Reading the interface between a minibinder and a PadR protein

A tyrosine projects from a helix of the target, a bacterial protein containing a PadR transcription regulator N-terminal domain, in a site it shares with isoleucines, glycines and basic residues. The binder is a helical, 74-residue miniprotein. All structures and outcomes here are computed, not measured.

Target sequence: MTQSISDLEVLALAALLRLGEDAYGIAIRDDIAARTGRDVSIGSLYKALQRLEDRGLVDAWIGEPTSVRGGRAKKHFRVLPAGKEALEASLRSLQNMVDGLGLDWKAS

Starting binder: MEELLRQAEEAHEAGDNMRFAELIFELITIAVERIESGTPEARELNRLMDRMFEIPDDTPEALEIFRRMVALLR

This is the structural model for those sequences.
């Protein structure tokens, strides 16, 4: 059972699930910025991704050259089952803490 | 660090962009593990990493950034 993941790790996992199996670092950063307005440096993002990989929550590989526009290899990530479970556990914990407070946080 | 740099220089000179990218990600792994956030060195490393992802691997600037990062991690 994963005890804790950071807020950036939560965002990275969510971005990976949204982007699919071909997600790569710049795409992840851009998704976080578009969805949250947070401008995350590449270094901070890769630190979070490295921690997730070290704990078996994501998998990583350097991408296929033929799939890289401009001939550049990219490092790709995918969420592993334990990573999805960790994300769900973190969200459930937050839901439990805020339940019953009358917060209005789903407004558009 | 010097062996990683030598390999990166060889890969870049040979136009082996896959190998160069592999070495970039090895260097990033070292950088994020060894430099605490908030230091001047960490801020410079973050800036260099951001720049590296903005430019093509087959440019002289990409190799120069690699060298600069190695120097900060020595």
């Amino acid at each position: 059972m994963t005890q804790s993941i950071s807020d950036l790790e939560v965002l990275a996992l969510a971005a990976l699930l949204r982007l699919g199996e071909d997600a790569y670092g710049i795409a992840i950063r851009d998704d976080i910025a578009a969805r949250t307005g947070r401008d995350v440096s590449i270094g901070s993002l890769y630190k979070a991704l490295q921690r997730l990989e070290d704990r078996g929550l994501v998998d990583a590989w350097i991408g296929e050259p033929t799939s890289v526009r401009g001939g550049r290899a990219k490092k790709h990530f995918r969420v592993l089952p334990a990573g999805k479970e960790a994300l769900e556990a973190s969200l459930r914990s937050l839901q439990n803490m805020v339940d019953g407070l009358g917060l209005d946080w789903k407004a558009s | 660090m010097e062996e990683l740099l030598r390999q990166a220089e060889e890969a870049h000179e040979a136009g082996d962009n896959m190998r160069f990218a592999e070495l970039i990600f090895e260097l990033i792994t070292i950088a994020v593990e060894r430099i605490e956030s908030g230091t001047p060195e960490a801020r410079e490393l973050n800036r260099l990493m951001d720049r590296m992802f903005e430019i093509p691997d087959d440019t002289p600037e990409a190799l120069e950034i690699f060298r600069r990062m190695v120097a900060l991690l020595r």

Each candidate makes replacements in the incumbent, the best binder so far, and is compared with it.

Binder Phe25, on helix 2, rests against target Tyr46, Ile62 and Lys75. How does predicted affinity respond to changing phenylalanine 25 to leucine?

Prediction: It falls, and the starting binder stays. Leu25 loses target Tyr46, and binder Met18 loses target Ile62. The smaller side chain probably cannot span the patch that the ring covers.

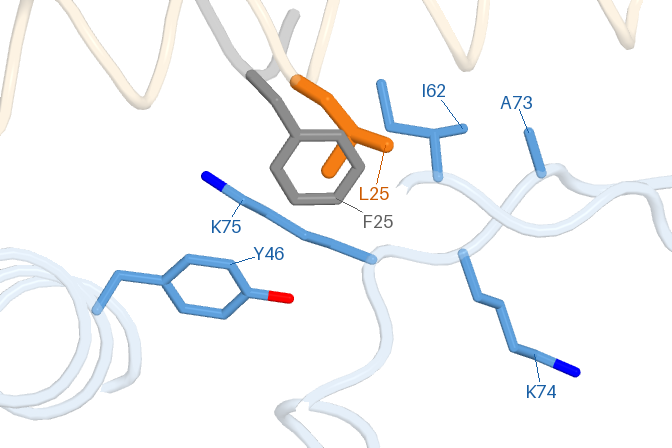
Phenylalanine 25 (gray) to leucine (orange), with target residues including Tyr46, Ile62 and Lys75 in blue. The close-ups each come from a single predicted structure, whose polar contacts are dashed; the text counts only contacts that most of the models share.

Binder Thr29 grazes target Gln50, while Phe53, on helix 3, meets target Ile26, Ile42 and Tyr46. Are threonine 29 to serine and phenylalanine 53 to isoleucine likely to reinforce the interaction?

Prediction: Yes, likely reinforced, and this candidate becomes the incumbent. Both positions keep their partners. Binder Glu54 gains a salt bridge to target Arg29, and binder Asp57 a hydrogen bond to the backbone of target Ala73. Neither replacement can be credited alone.

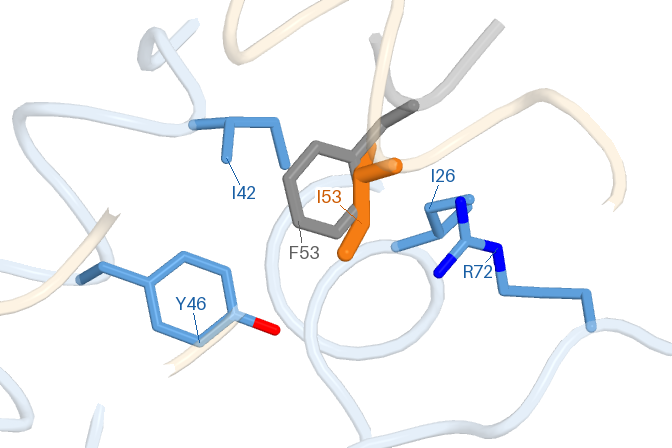
Phenylalanine 53 to isoleucine, with target Ile26, Ile42 and Tyr46.

Binder Val32 touches target Gly43 and Lys47, and binder Met49 shares that glycine. Are valine 32 to alanine and methionine 49 to phenylalanine together an upgrade?

Prediction: No, a large downgrade, with no reliable placement of the binder. Lost packing or crowding at the glycine could be responsible.

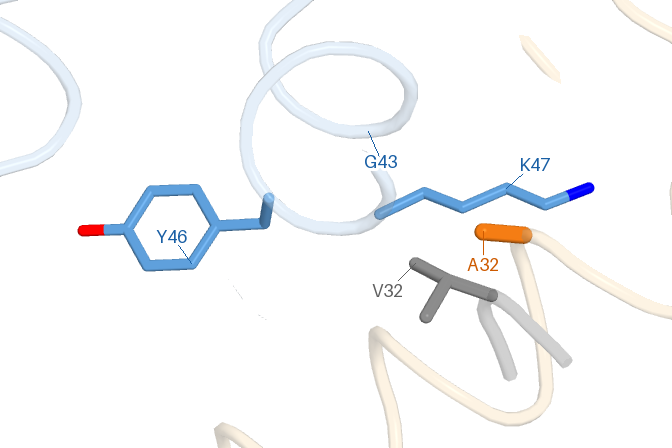
Valine 32 to alanine, with target Gly43, Tyr46 and Lys47.

Binder Phe25 spans target Tyr46, Ile62 and Lys75, and Val32 meets target Gly43 and Lys47. What do phenylalanine 25 to tyrosine and valine 32 to leucine do to modelled binding?

Prediction: They weaken it. Leu32 adds target Tyr46, but Tyr25 loses target Ile62. Either enlarged side chain may disturb the fit of helix 2.

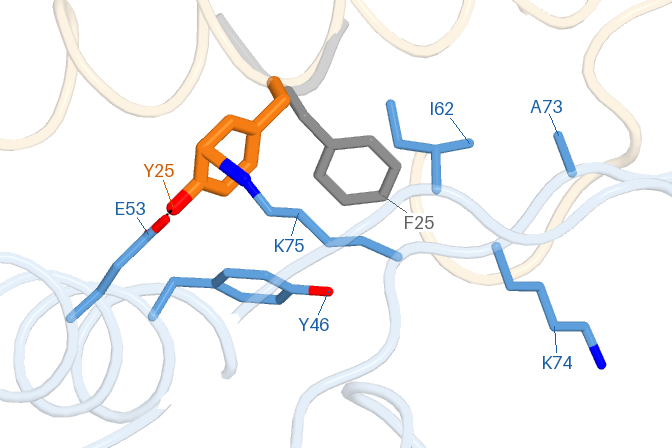
Phenylalanine 25 to tyrosine, with target Tyr46, Ile62 and Lys75.

Binder Ser29 only brushes target Gln50. What is the effect of serine 29 to tyrosine?

Prediction: Negative. Tyr29 reaches target Tyr46, Gln50 and Lys75, hydrogen-bonding to the lysine, but binder Met52 and Asp57 lose polar links to target Arg72. Accommodating the ring may cost more elsewhere than it earns locally.

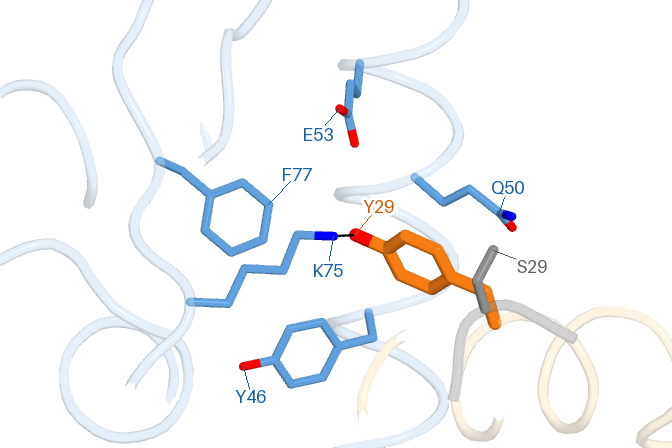
Serine 29 to tyrosine, with target Tyr46, Gln50 and Lys75.

Binder Asp50 lies against target Ile42 and hydrogen-bonds to its backbone. Is aspartate 50 to threonine expected to enhance or reduce affinity?

Prediction: Neither, so the incumbent stays. Thr50 keeps the packing without the hydrogen bond, and binder Glu54 loses its salt bridge. A new hydrogen bond from binder Asn46 to the backbone of target Gly43 may compensate.

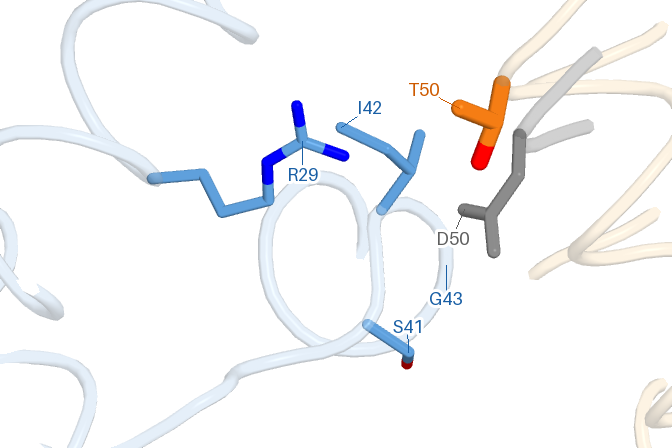
Aspartate 50 to threonine, with target Arg29, Ile42 and Gly43.

Binder Phe25 and Ile53 both contact target Tyr46, and each also meets target isoleucine side chains. How does predicted affinity change with phenylalanine 25 to tryptophan and isoleucine 53 to arginine?

Prediction: It falls sharply, and no dependable complex emerges. An oversized ring, a charge in a nonpolar patch, or both could explain this.

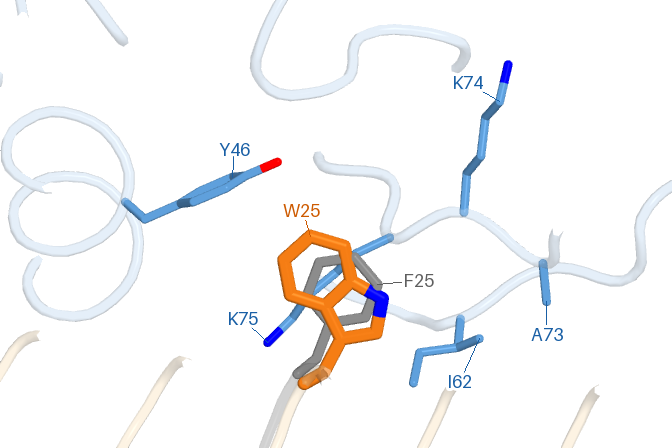
Phenylalanine 25 to tryptophan, with target Tyr46, Ile62 and Lys75.

Binder Ala21 skims target Ile62 and Ala73, and the backbone of binder Met52 hydrogen-bonds to target Arg72. Are alanine 21 to glutamate and methionine 52 to serine likely to reinforce the interaction?

Prediction: No, likely badly undermined. Glu21 presses on target Ile62 and Ala73, plausibly poor company for a carboxylate, and Ser52 has no lasting contact. Binder Phe25 loses target Ile62, and binder Asp57 its bond to target Ala73. Either replacement may contribute.

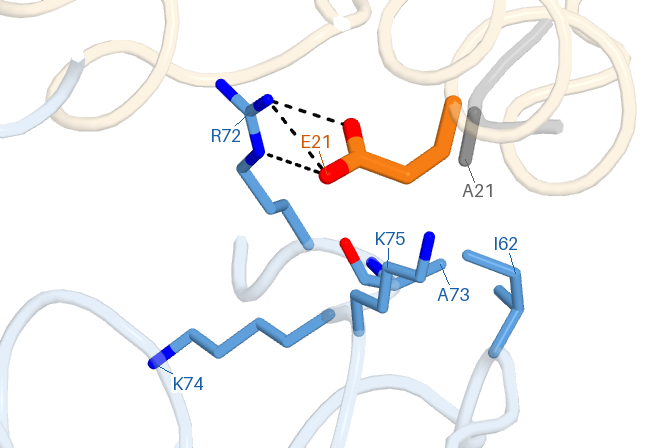
Alanine 21 to glutamate, with target Ile62, Arg72 and Ala73.

Binder Phe25 still bridges target Tyr46, Ile62 and Lys75. Is phenylalanine 25 to isoleucine an upgrade?

Prediction: No, a severe downgrade that leaves the binder's position uncertain. Together with leucine, this suggests that hydrophobicity alone cannot substitute for the ring's flat shape and reach.

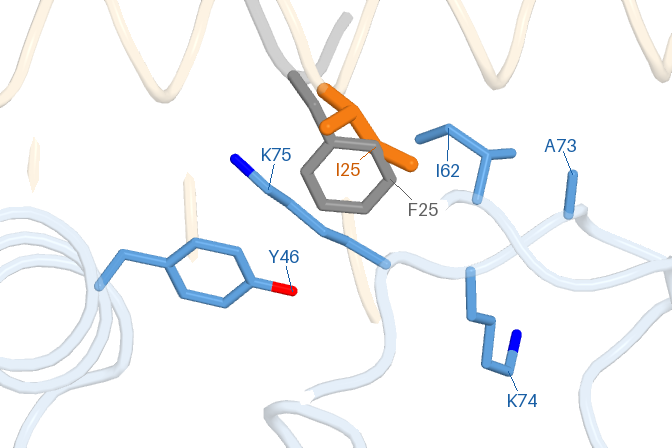
Phenylalanine 25 to isoleucine, with target Tyr46, Ile62 and Lys75.

Binder Asp57, in a loop, forms a salt bridge with target Arg72 and a hydrogen bond to the backbone of target Ala73. What does aspartate 57 to valine do to modelled binding?

Prediction: It strengthens binding and is carried forward. Val57 nestles against target Pro65, Arg72 and Ala73, with a backbone-to-backbone hydrogen bond to target Gly71. Binder Asn17 gains target Pro65, and binder Ile24 and Phe25 gain target Ala73. This closer fit apparently outweighs the lost polar links, including that of binder Met52.

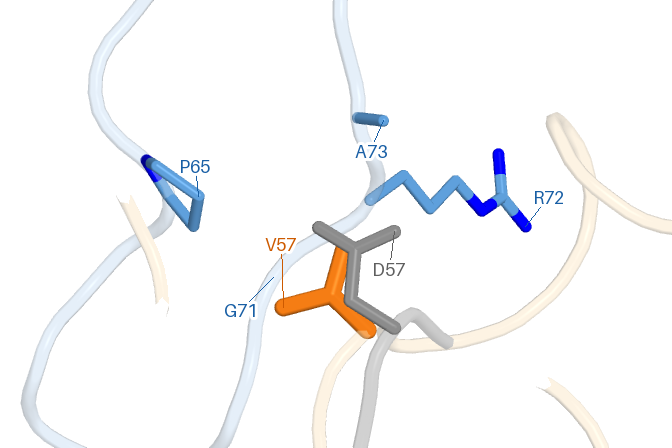
Aspartate 57 to valine, with target Pro65, Gly71, Arg72 and Ala73.

Binder Ile55, in the same loop, hardly reaches target Gly71 and Arg72. What is the effect of isoleucine 55 to valine?

Prediction: Neutral, and Ile55 stays. Valine is equally peripheral, so the missing carbon probably matters little.

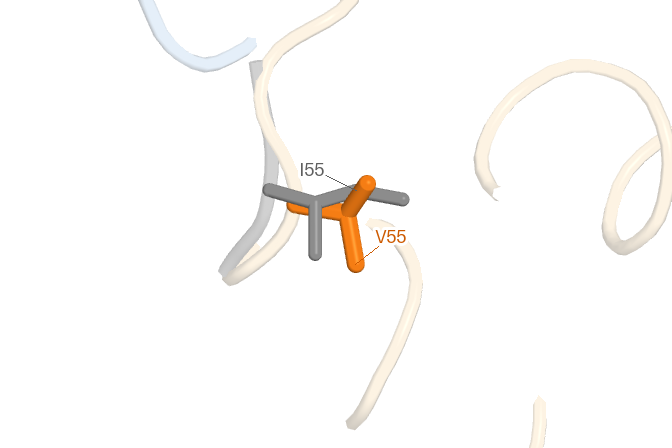
Isoleucine 55 to valine, with no target residue near enough to draw.

Binder Glu2, on helix 1, has no persistent target contact, and Ile53 now touches target Ile26 and Ile42. Are glutamate 2 to aspartate and isoleucine 53 to phenylalanine expected to enhance or reduce affinity?

Prediction: They are expected to enhance it, and both enter the incumbent. Asp2 remains unengaged, while Phe53 adds target Tyr46. Binder Val32, Asn46 and Met49 gain target Tyr46, Gly43 and Ile42 respectively, though binder Ala21, Ile24 and Asp50 lose contacts. The ring may fill this patch better, but it is never tested alone, and the reverse replacement also belongs to a favorable pair.

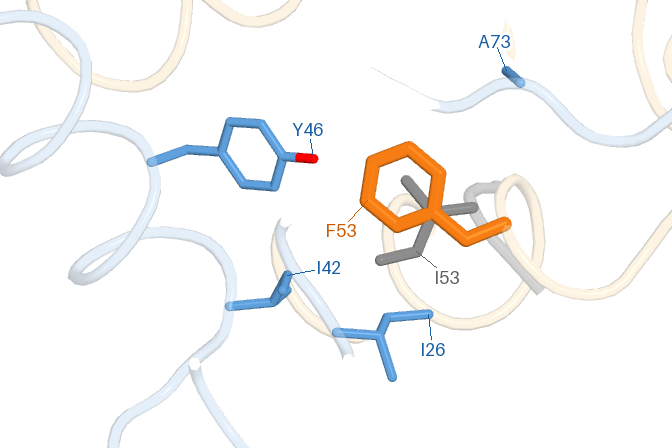
Isoleucine 53 to phenylalanine, with target Ile26, Ile42 and Tyr46.

Binder Val32 now sits against target Gly43, Tyr46 and Lys47. How does predicted affinity change with valine 32 to glutamate?

Prediction: It drops steeply. Despite its complementary charge, Glu32 merely grazes target Lys47. Binder Asn46 loses its hydrogen bond, and binder Met49 loses target Tyr46. This spot seems to need nonpolar packing.

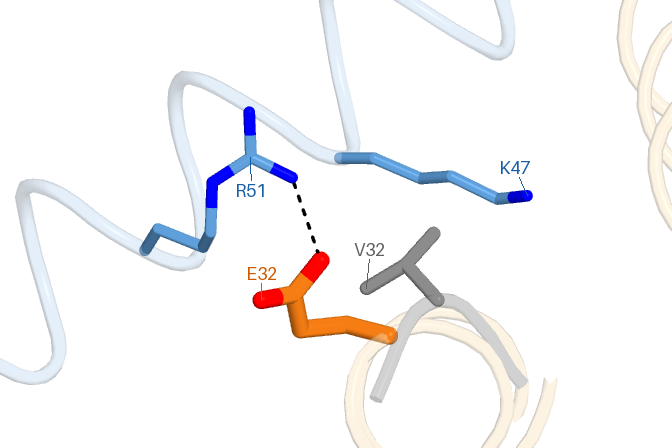
Valine 32 to glutamate, with the old binder overlaid on the new pose beside target Lys47 and Arg51.

With binder Val32 against those same target residues, is valine 32 to isoleucine likely to reinforce the interaction?

Prediction: No, likely undermined. Ile32 trades target Gly43 for Gln50. Binder Ile35 picks up the glycine and binder Glu36 forms a salt bridge with target Lys47, but binder Asn46 and Met49 lose contacts. The extra bulk may lever helix 3 away.

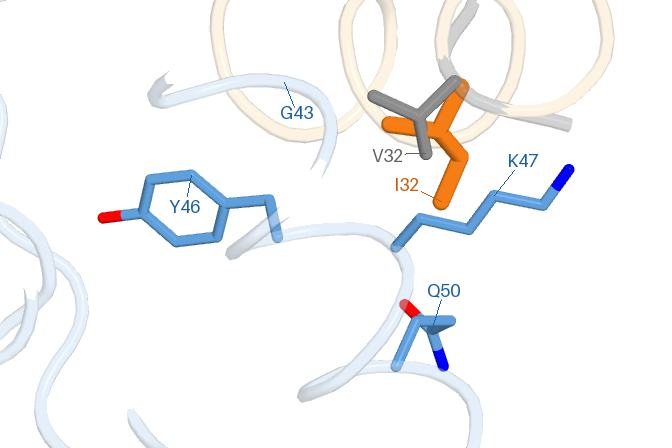
Valine 32 to isoleucine, with target Gly43, Tyr46, Lys47 and Gln50.

Binder Ala21 lightly touches target Ile62, Pro65 and Ala73. Is alanine 21 to isoleucine an upgrade?

Prediction: No, more of a sidegrade, and it is not kept. Ile21 settles onto target Ile62 and Ala73, but binder Met18 loses target Glu64 and binder Val57 loses target Pro65. Gains and losses appear to cancel.

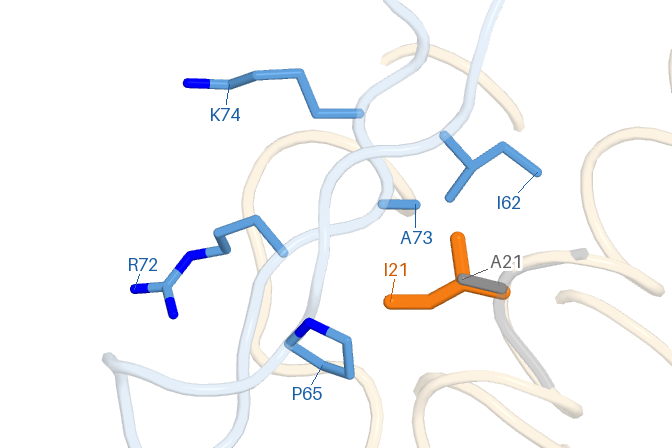
Alanine 21 to isoleucine, with target Ile62, Pro65 and Ala73.

Binder Phe25 now covers target Tyr46, Ile62 and Ala73 through Lys75, while Met49 covers target Ile42, Gly43 and Tyr46. What do phenylalanine 25 to isoleucine and methionine 49 to isoleucine do to modelled binding?

Prediction: They weaken it greatly. Ile25 keeps only target Ile62 and Lys75, and Ile49 only target Ile42, probably for lack of reach. Ile25 alone is very damaging in an earlier incumbent, so the share due to Ile49 is unclear.

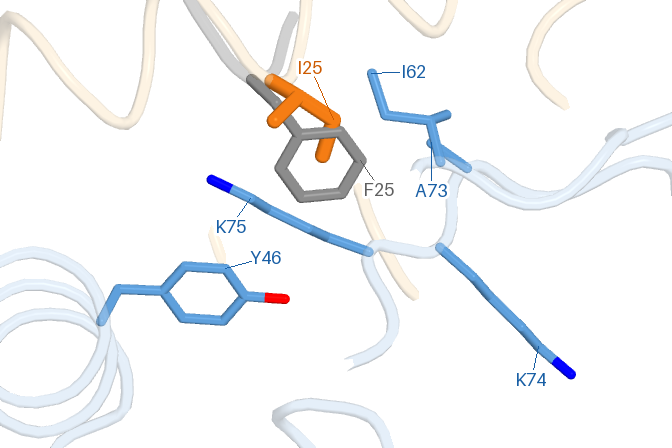
Phenylalanine 25 to isoleucine, with target Tyr46, Ile62 and Ala73 through Lys75.

Binder Asn46 hydrogen-bonds to the backbone of target Gly43, and Asp58 skirts target Arg69 and Gly70. What is the effect of asparagine 46 to isoleucine with aspartate 58 to leucine?

Prediction: Negative, strongly so. Ile46 just brushes target Ser41, Leu58 just brushes target Gly70, and binder Val32 and Met49 lose target Tyr46. Losing the amide's hydrogen bond may matter, as may removing an acid near a basic loop.

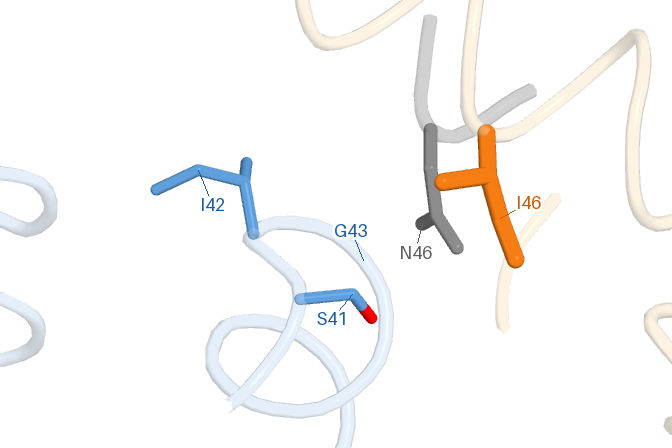
Asparagine 46 to isoleucine, with target Ser41, Ile42 and Gly43.

The best design overall carries glutamate 2 to aspartate, threonine 29 to serine and aspartate 57 to valine, with Phe53 restored. It is predicted to be far better than the start, and its interface is modelled with confidence.

Final binder: MDELLRQAEEAHEAGDNMRFAELIFELISIAVERIESGTPEARELNRLMDRMFEIPVDTPEALEIFRRMVALLR

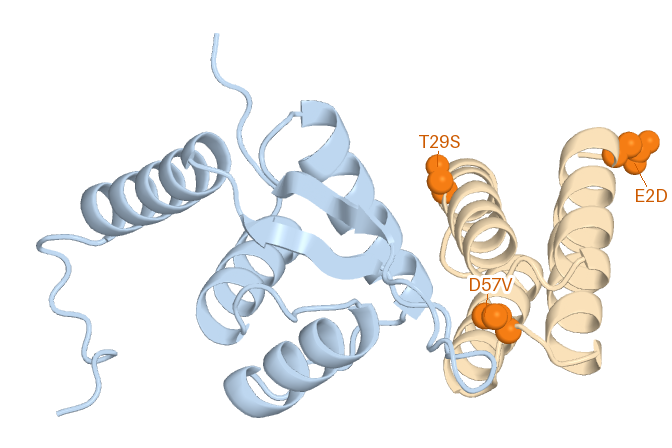
The final complex, with the target pale blue, the binder pale orange and side chains that differ from the start as orange spheres.

The predictions favor a binder that surrounds target Tyr46 with nonpolar side chains: Phe25, Ile28 and Val32 from helix 2, and Met49 and Phe53 from helix 3. The clearest preferences are for phenylalanine at 25, compact valine at 32, and valine over aspartate at 57, against the target's loop. Paired replacements give less certain support for a small residue at 29, a hydrogen-bonding asparagine at 46 and a hydrophobic residue at 53.

They disfavor leucine or isoleucine at binder position 25, extra bulk at 29 or 32, glutamate at 32, and possibly charge at 21 or 53. Added contacts appear to help only when the rest of the interface stays well seated.